# Shaping a minibinder against a SnoaL-like domain protein

A tryptophan on a short helix marks this site on a SnoaL-like domain protein from Rhodobacterales, with loops and strands completing the surface around it. The binder is a helical miniprotein of 63 residues. All structures and outcomes here are computed by a prediction model, and real binding may differ.

Target sequence: MHSLTGAFAAALSLATASLALADPASNSAKGAHAAYLAAINSNDLTQFLETVTDDIVFIAPDSPVMSGKGEVGPWVAGYFAAVETHWDKRSEEFVVSGGWAFERYAYVATDTMRESGETLTSTGHGVNIYRLEDDGVWRVARDIWVSGPVAQQEVSLLAGCAGGVGPC

Starting binder: MSALRAAFRAFLDYYERNASDSPYLRDLLERTPADDEESVAAFFARFFGERGRRLVRRLLRRR

In silico complex, binder last:
Amino acid sequence: MHSLTGAFAAALSLATASLALADPASNSAKGAHAAYLAAINSNDLTQFLETVTDDIVFIAPDSPVMSGKGEVGPWVAGYFAAVETHWDKRSEEFVVSGGWAFERYAYVATDTMRESGETLTSTGHGVNIYRLEDDGVWRVARDIWVSGPVAQQEVSLLAGCAGGVGPC
Amino acid sequence: MSALRAAFRAFLDYYERNASDSPYLRDLLERTPADDEESVAAFFARFFGERGRRLVRRLLRRR
Repeated sequence: MHSLTGAFAAALSLATASLALADPASNSAKGAHAAYLAAINSNDLTQFLETVTDDIVFIAPDSPVMSGKGEVGPWVAGYFAAVETHWDKRSEEFVVSGGWAFERYAYVATDTMRESGETLTSTGHGVNIYRLEDDGVWRVARDIWVSGPVAQQEVSLLAGCAGGVGPC
Repeated sequence: MSALRAAFRAFLDYYERNASDSPYLRDLLERTPADDEESVAAFFARFFGERGRRLVRRLLRRR
């Protein structure tokens, strides 16, 4: 029989730290999913970077693998400057194990070009890996996705429009 | 300034402020003159993959 060490003392510190910050991140893996999605949809780079680990890895369709905030940050900064992006995601599978979690998701991403107001819609599937970090906050450590078709009912539900595509 | 060059400027501003140490990005950026729209478009098409190619096509489309 072994007791957990000073984890409970750290929990008191975390409660104080939570009150001191504008916090897009969460104290649970499912909360980190929600915070990450909200941060993407805020189109705010600073909020986005607070939801990912320092060693974040992005693997996006037909892009070079990007490791660390030094590569992911500029990518996201450029993207938010070009478009206003909105992602709808549905967890297809979500598993938490200790300080790690993985999620398999379907997505619809709608990008509105800032110059023209035109929209582009992308769909696909991906995997997020979450990690509980030393400060007690869960963050996204990996985001790996592929573009491709999603089920028609998933597109309707994810896009927020009953029965398919079109203006809502 | 076009939206594409504005996006590239935002990319560069973040990259420079954070002292990024990516040899891949450094090499790619050395080949991308910021005042040449075709070079910037090629950068986004290459670096952002499928989404970049779609974005570049829409931003450069004439009507």

Each round makes substitutions in the binder and compares the result with the reference, the best design up to that point.

## Round 1: R9L

Arg9, in the binder's first helix, has no lasting contact with the target. How would binding shift with R9L?

It would probably not shift. Leu9 makes no lasting contact either, which likely explains the tie. The starting design remains the reference.

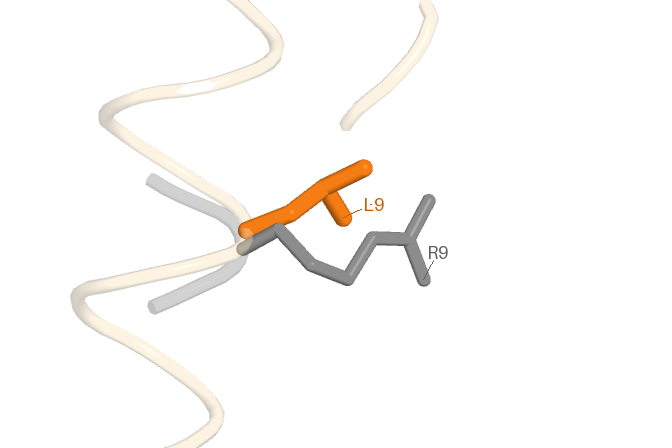
R9L, with the old side chain gray and the new one orange; target residues, blue in these close-ups, are too distant to appear. Dashes in these pictures mark polar contacts in a single prediction; the description keeps to bonds found in a majority of the models.

## Round 2: R58Y

Binder Arg58 rests against the target's Met113 and Leu120 and hydrogen-bonds to its Thr119 backbone. Will R58Y let the binder engage more strongly?

No, predicted binding is about as strong. Tyr58 lies against target Met113 and Glu118 and hydrogen-bonds to Ser116 and Glu118, apparently an even trade. Arg58 stays.

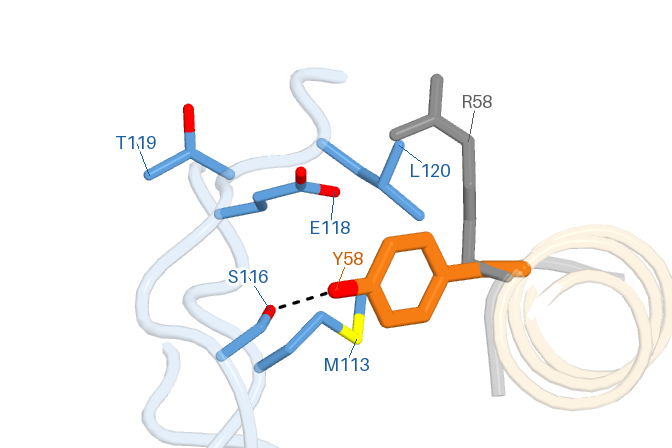
R58Y with target Met113, Ser116, Glu118, Thr119 and Leu120.

## Round 3: N18Y and A34P

The binder's loop residues Asn18 and Ala34 have no regular target partners. True or false: N18Y with A34P would outperform the reference.

False, the two are predicted to tie. Tyr18 reaches target Leu45 and Leu49, while Pro34 stays clear. The added hydrophobic contact brings the pair no evident benefit, and neither is kept.

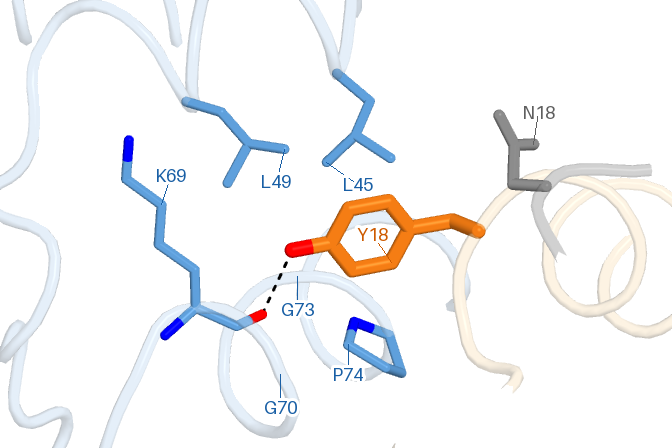
N18Y with target Leu45, Leu49, Gly70 and Pro74.

## Round 4: S20A and L55E

Binder Ser20 sits against target Gly70 and hydrogen-bonds to its backbone, while binder Leu55 touches target Met113. Are S20A and L55E together favourable or unfavourable?

Strongly unfavourable, the model predicts, and it cannot place the binder reliably. Losing the serine hydroxyl or putting a charge beside methionine could each be responsible. Both are dropped.

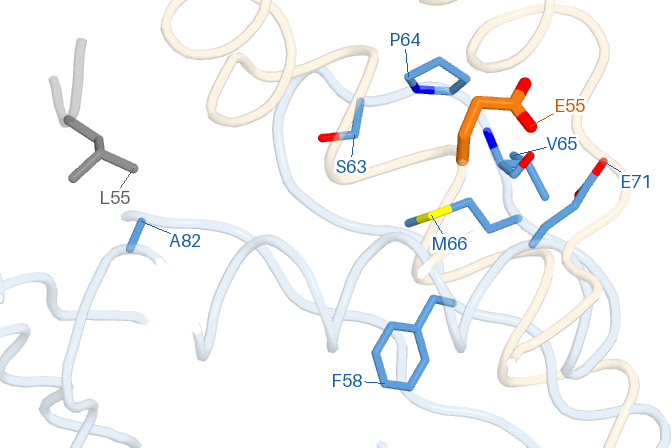
L55E, overlaid on the earlier design's pose, with target Ser63, Pro64, Met66 and Glu71.

## Round 5: R51P

Binder Arg51 leans on and hydrogen-bonds to target Tyr79, and forms a salt bridge with Asp111. How would binding shift with R51P?

It would probably stay level. Pro51 only grazes target Pro61, so the arginine's contacts seem dispensable. Proline may be tolerated because it falls near the start of a helix. The reference stands.

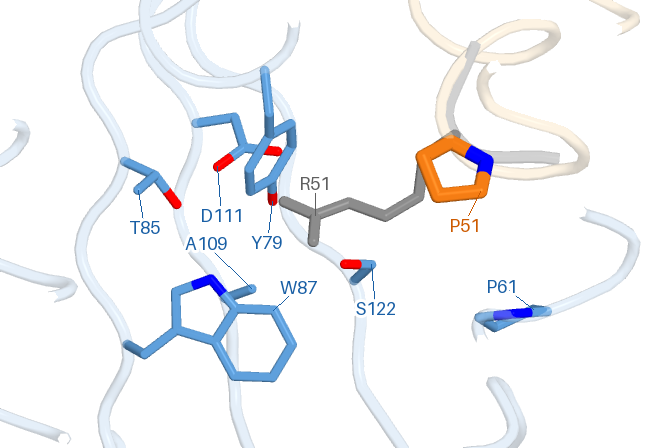
R51P with target Pro61, Tyr79, Asp111 and Ser122.

## Round 6: L55K

Leu55, in the binder's fourth helix, contacts target Met113. Will L55K let the binder engage more strongly?

No, the prediction is for weaker binding, with no dependable pose. Lysine probably puts a charge where a nonpolar group belongs, which may also explain the glutamate in round 4. Leu55 stays.

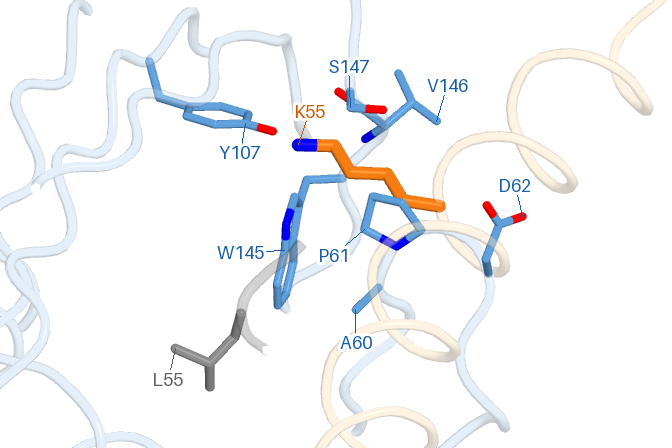
L55K, overlaid on the earlier design's pose, with target Pro61, Asp62, Tyr107 and Trp145.

## Round 7: R61H

Binder Arg61 forms a salt bridge with target Glu118. True or false: R61H would outperform the reference.

False, a tie is expected. His61 has no stable partner, suggesting that this bridge near the chain's end adds little. The substitution is not adopted.

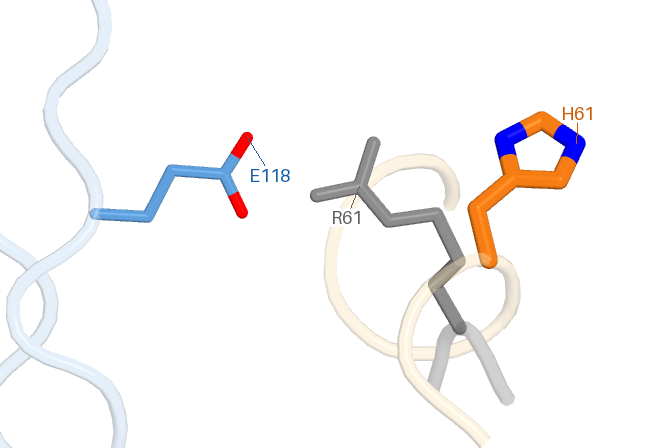
R61H with target Glu118.

## Round 8: Y15S and F48H

Binder Tyr15 touches target Pro74. Binder Phe48 nestles against target Trp75 and Tyr79, with a backbone hydrogen bond to Ser63. Are Y15S and F48H together favourable or unfavourable?

Unfavourable in the prediction, and the binder's position becomes uncertain. Both substitutions remove aromatic bulk, but their effects cannot be separated here. The pair is discarded.

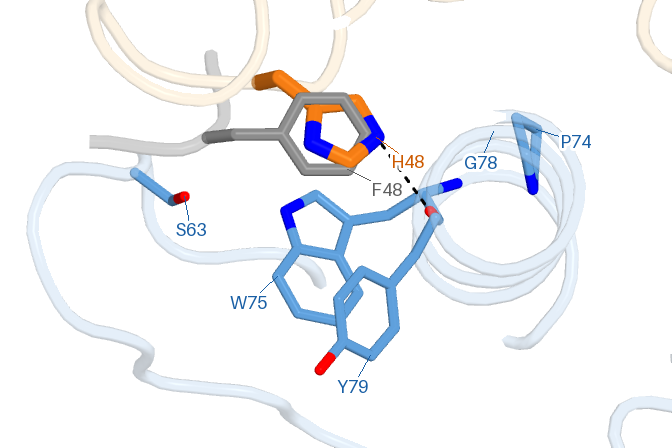
F48H with target Ser63, Trp75, Gly78 and Tyr79.

## Round 9: F48H and R51Q

Binder Phe48 contacts target Ser63, Trp75 and Tyr79, and binder Arg51 contacts Tyr79 and Asp111. How would binding shift with F48H and R51Q?

It would probably strengthen greatly, and this variant becomes the reference. His48 fits against target Trp75, Gly78 and Tyr79 and hydrogen-bonds to the backbone at Trp75 and Tyr79. Gln51 retains a hydrogen bond to Tyr79.

Histidine offers a flat ring with polar nitrogens, which may suit a surface mixing aromatic side chains with accessible backbone. Neither substitution is tested alone, so they share the credit. Round 8's loss may reflect Y15S, or histidine may need Gln51 nearby.

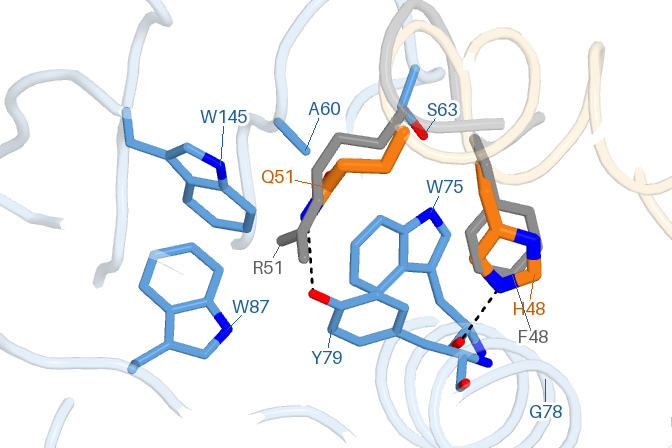
F48H and R51Q with target Ser63, Trp75, Gly78 and Tyr79.

## Round 10: L4I

Leu4, in the binder's first helix, has no persistent target contact. Will L4I let the binder engage more strongly?

No, modelled binding is weaker. Ile4 has no such contact either, so the interface does not explain the loss. Leu4 stays.

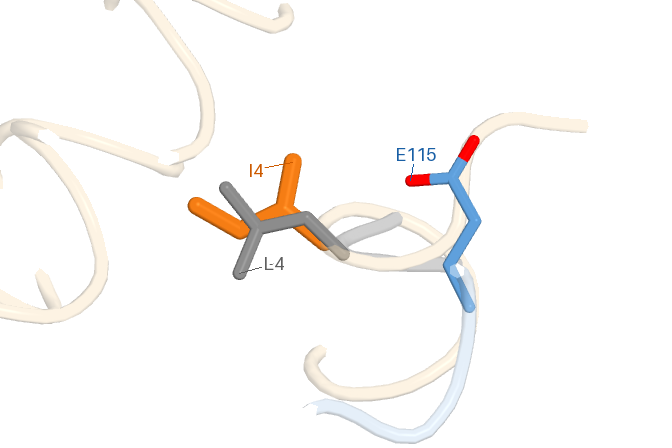
L4I with target Glu115.

## Round 11: S22M and F47M

Binder Ser22 touches target Glu71. Binder Phe47 lies against target Pro74 and Trp75, with backbone hydrogen bonds to Ser63 and Trp75. True or false: S22M with F47M would outperform the reference.

False, it is predicted to fall far short, without a trustworthy pose. Flexible methionine may be a poor stand-in for a ring against proline and tryptophan, though S22M could contribute. Neither is kept.

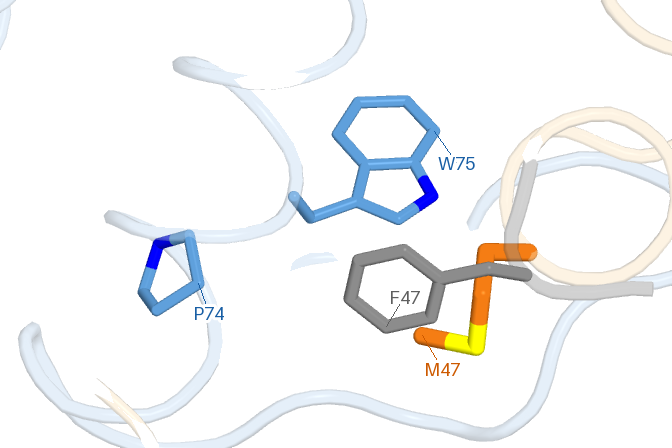
F47M with target Pro74 and Trp75.

## Round 12: L55I

Binder Leu55 now contacts target Val83 and Met113. Is L55I favourable or unfavourable?

Favourable, by the model's estimate, and it joins the reference. Ile55 keeps both partners and reaches target Tyr79, while binder Gln51 moves its hydrogen bonding from Tyr79 to target Asp111 and Ser122. Unlike lysine or glutamate, isoleucine preserves the nonpolar character, and its branching seems to fit better than leucine's.

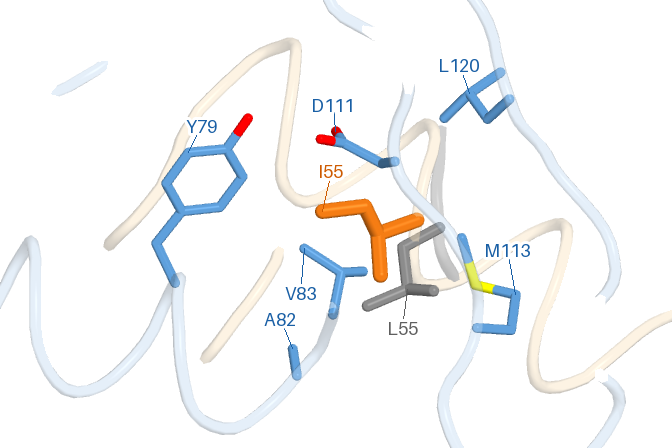
L55I with target Tyr79, Val83, Asp111 and Met113.

## Round 13: A7R

Binder Ala7 sits against target Ala81 and Ala82. How would binding shift with A7R?

It would likely weaken. Arg7 retains only Ala82, and binder Ile55 loses target Tyr79. A long, charged side chain probably fits poorly where two helices meet through small residues. Ala7 stays.

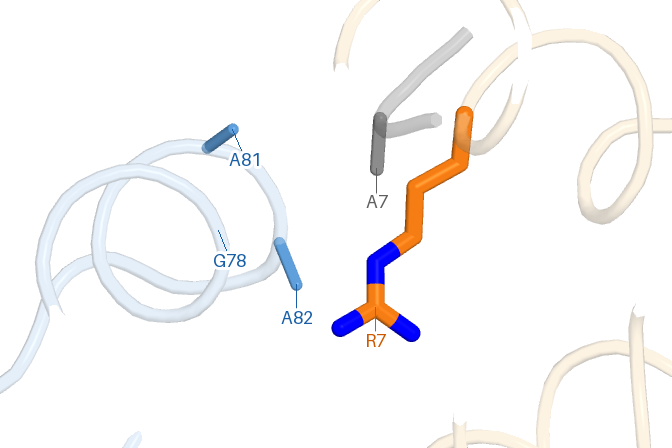
A7R with target Gly78, Ala81 and Ala82.

## Round 14: S22Y

Binder Ser22 touches and hydrogen-bonds to target Glu71. Will S22Y let the binder engage more strongly?

Yes, much more strongly in the prediction, making this the new reference. Tyr22 lies against Glu71 without the hydrogen bond, and the backbones of binder His48 and Gly49 gain hydrogen bonds to target Ser63. The broad ring may cover the glutamate's carbon chain and help seat the binder.

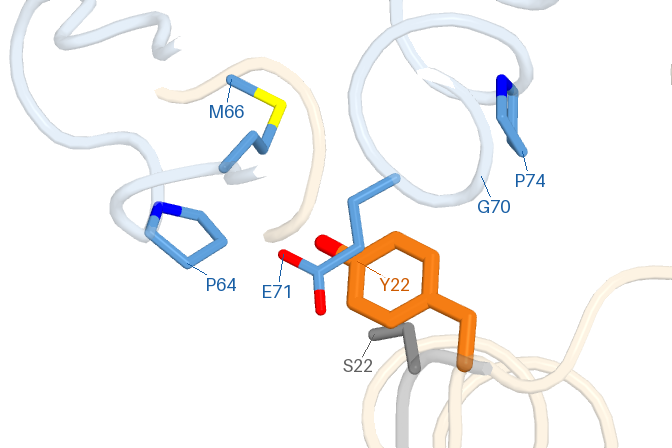
S22Y with target Pro64, Met66, Glu71 and Pro74.

## Round 15: F44M

Phe44, in the binder's third helix, only brushes target Gly78 and Ala82. True or false: F44M would outperform the reference.

False, it is expected to do far worse. Met44 contacts Ala82, but binder Phe11 loses target Ala77 and Gly78. The ring at 44 may therefore hold other interface residues in place. Phe44 stays.

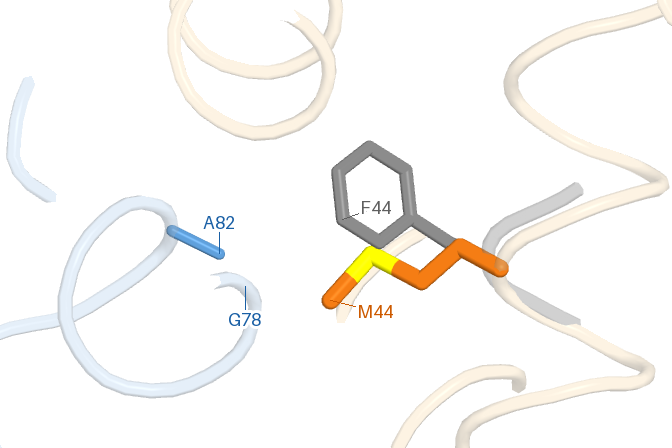
F44M with target Gly78 and Ala82.

## Round 16: R53N

Binder Arg53 forms a salt bridge with target Asp62. Is R53N favourable or unfavourable?

Very unfavourable, according to the model, which finds no settled pose. Short, neutral asparagine cannot form the bridge, and may leave binder Glu50's repulsion with Asp62 uncompensated. Arg53 stays.

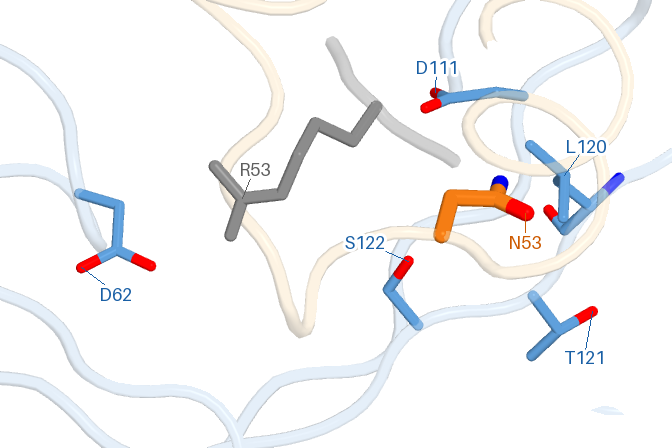
R53N, overlaid on the earlier design's pose, with target Asp62, Leu120 and Ser122.

## The resulting design

The best design overall comes from round 14 and carries S22Y, F48H, R51Q and L55I. Its interface is modelled with confidence, and its predicted binding is far better than the starting design's.

Final binder: MSALRAAFRAFLDYYERNASDYPYLRDLLERTPADDEESVAAFFARFHGEQGRRIVRRLLRRR

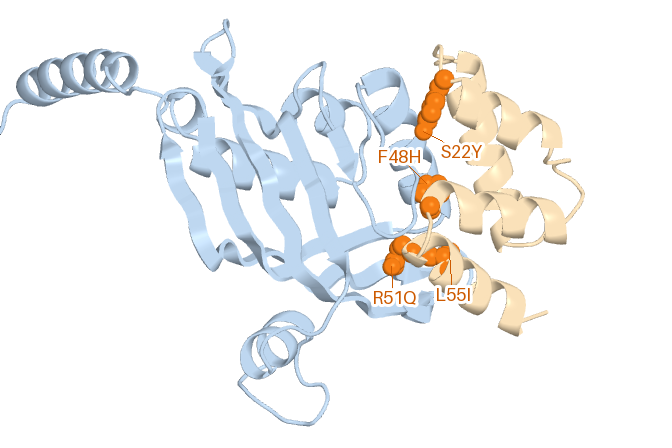
The final complex, with the target pale blue, the binder pale orange and the changed side chains as orange spheres.

## What this target wants

The predictions favor rings against the target's Pro74 to Tyr79 stretch: binder Phe11, Tyr14, Phe47 and His48, probably supported by Phe44. His48 is favored together with Gln51, and the binder's backbone at 47 to 49 hydrogen-bonds to target Ser63.

Around this centre, they favor binder Tyr22 against target Glu71, nonpolar Ile55 against Tyr79 and Val83, small Ala7 facing Ala82, and positive Arg53 opposite Asp62. Binder positions 9, 58 and 61 tolerate the replacements tried.

The predictions argue against a charge at binder position 55, a long charged side chain at 7, methionine at 44, isoleucine at 4 and removing the positive charge at 53. Replacing Tyr15, Ser20 or Phe47 also looks risky, although each is changed only as part of a pair.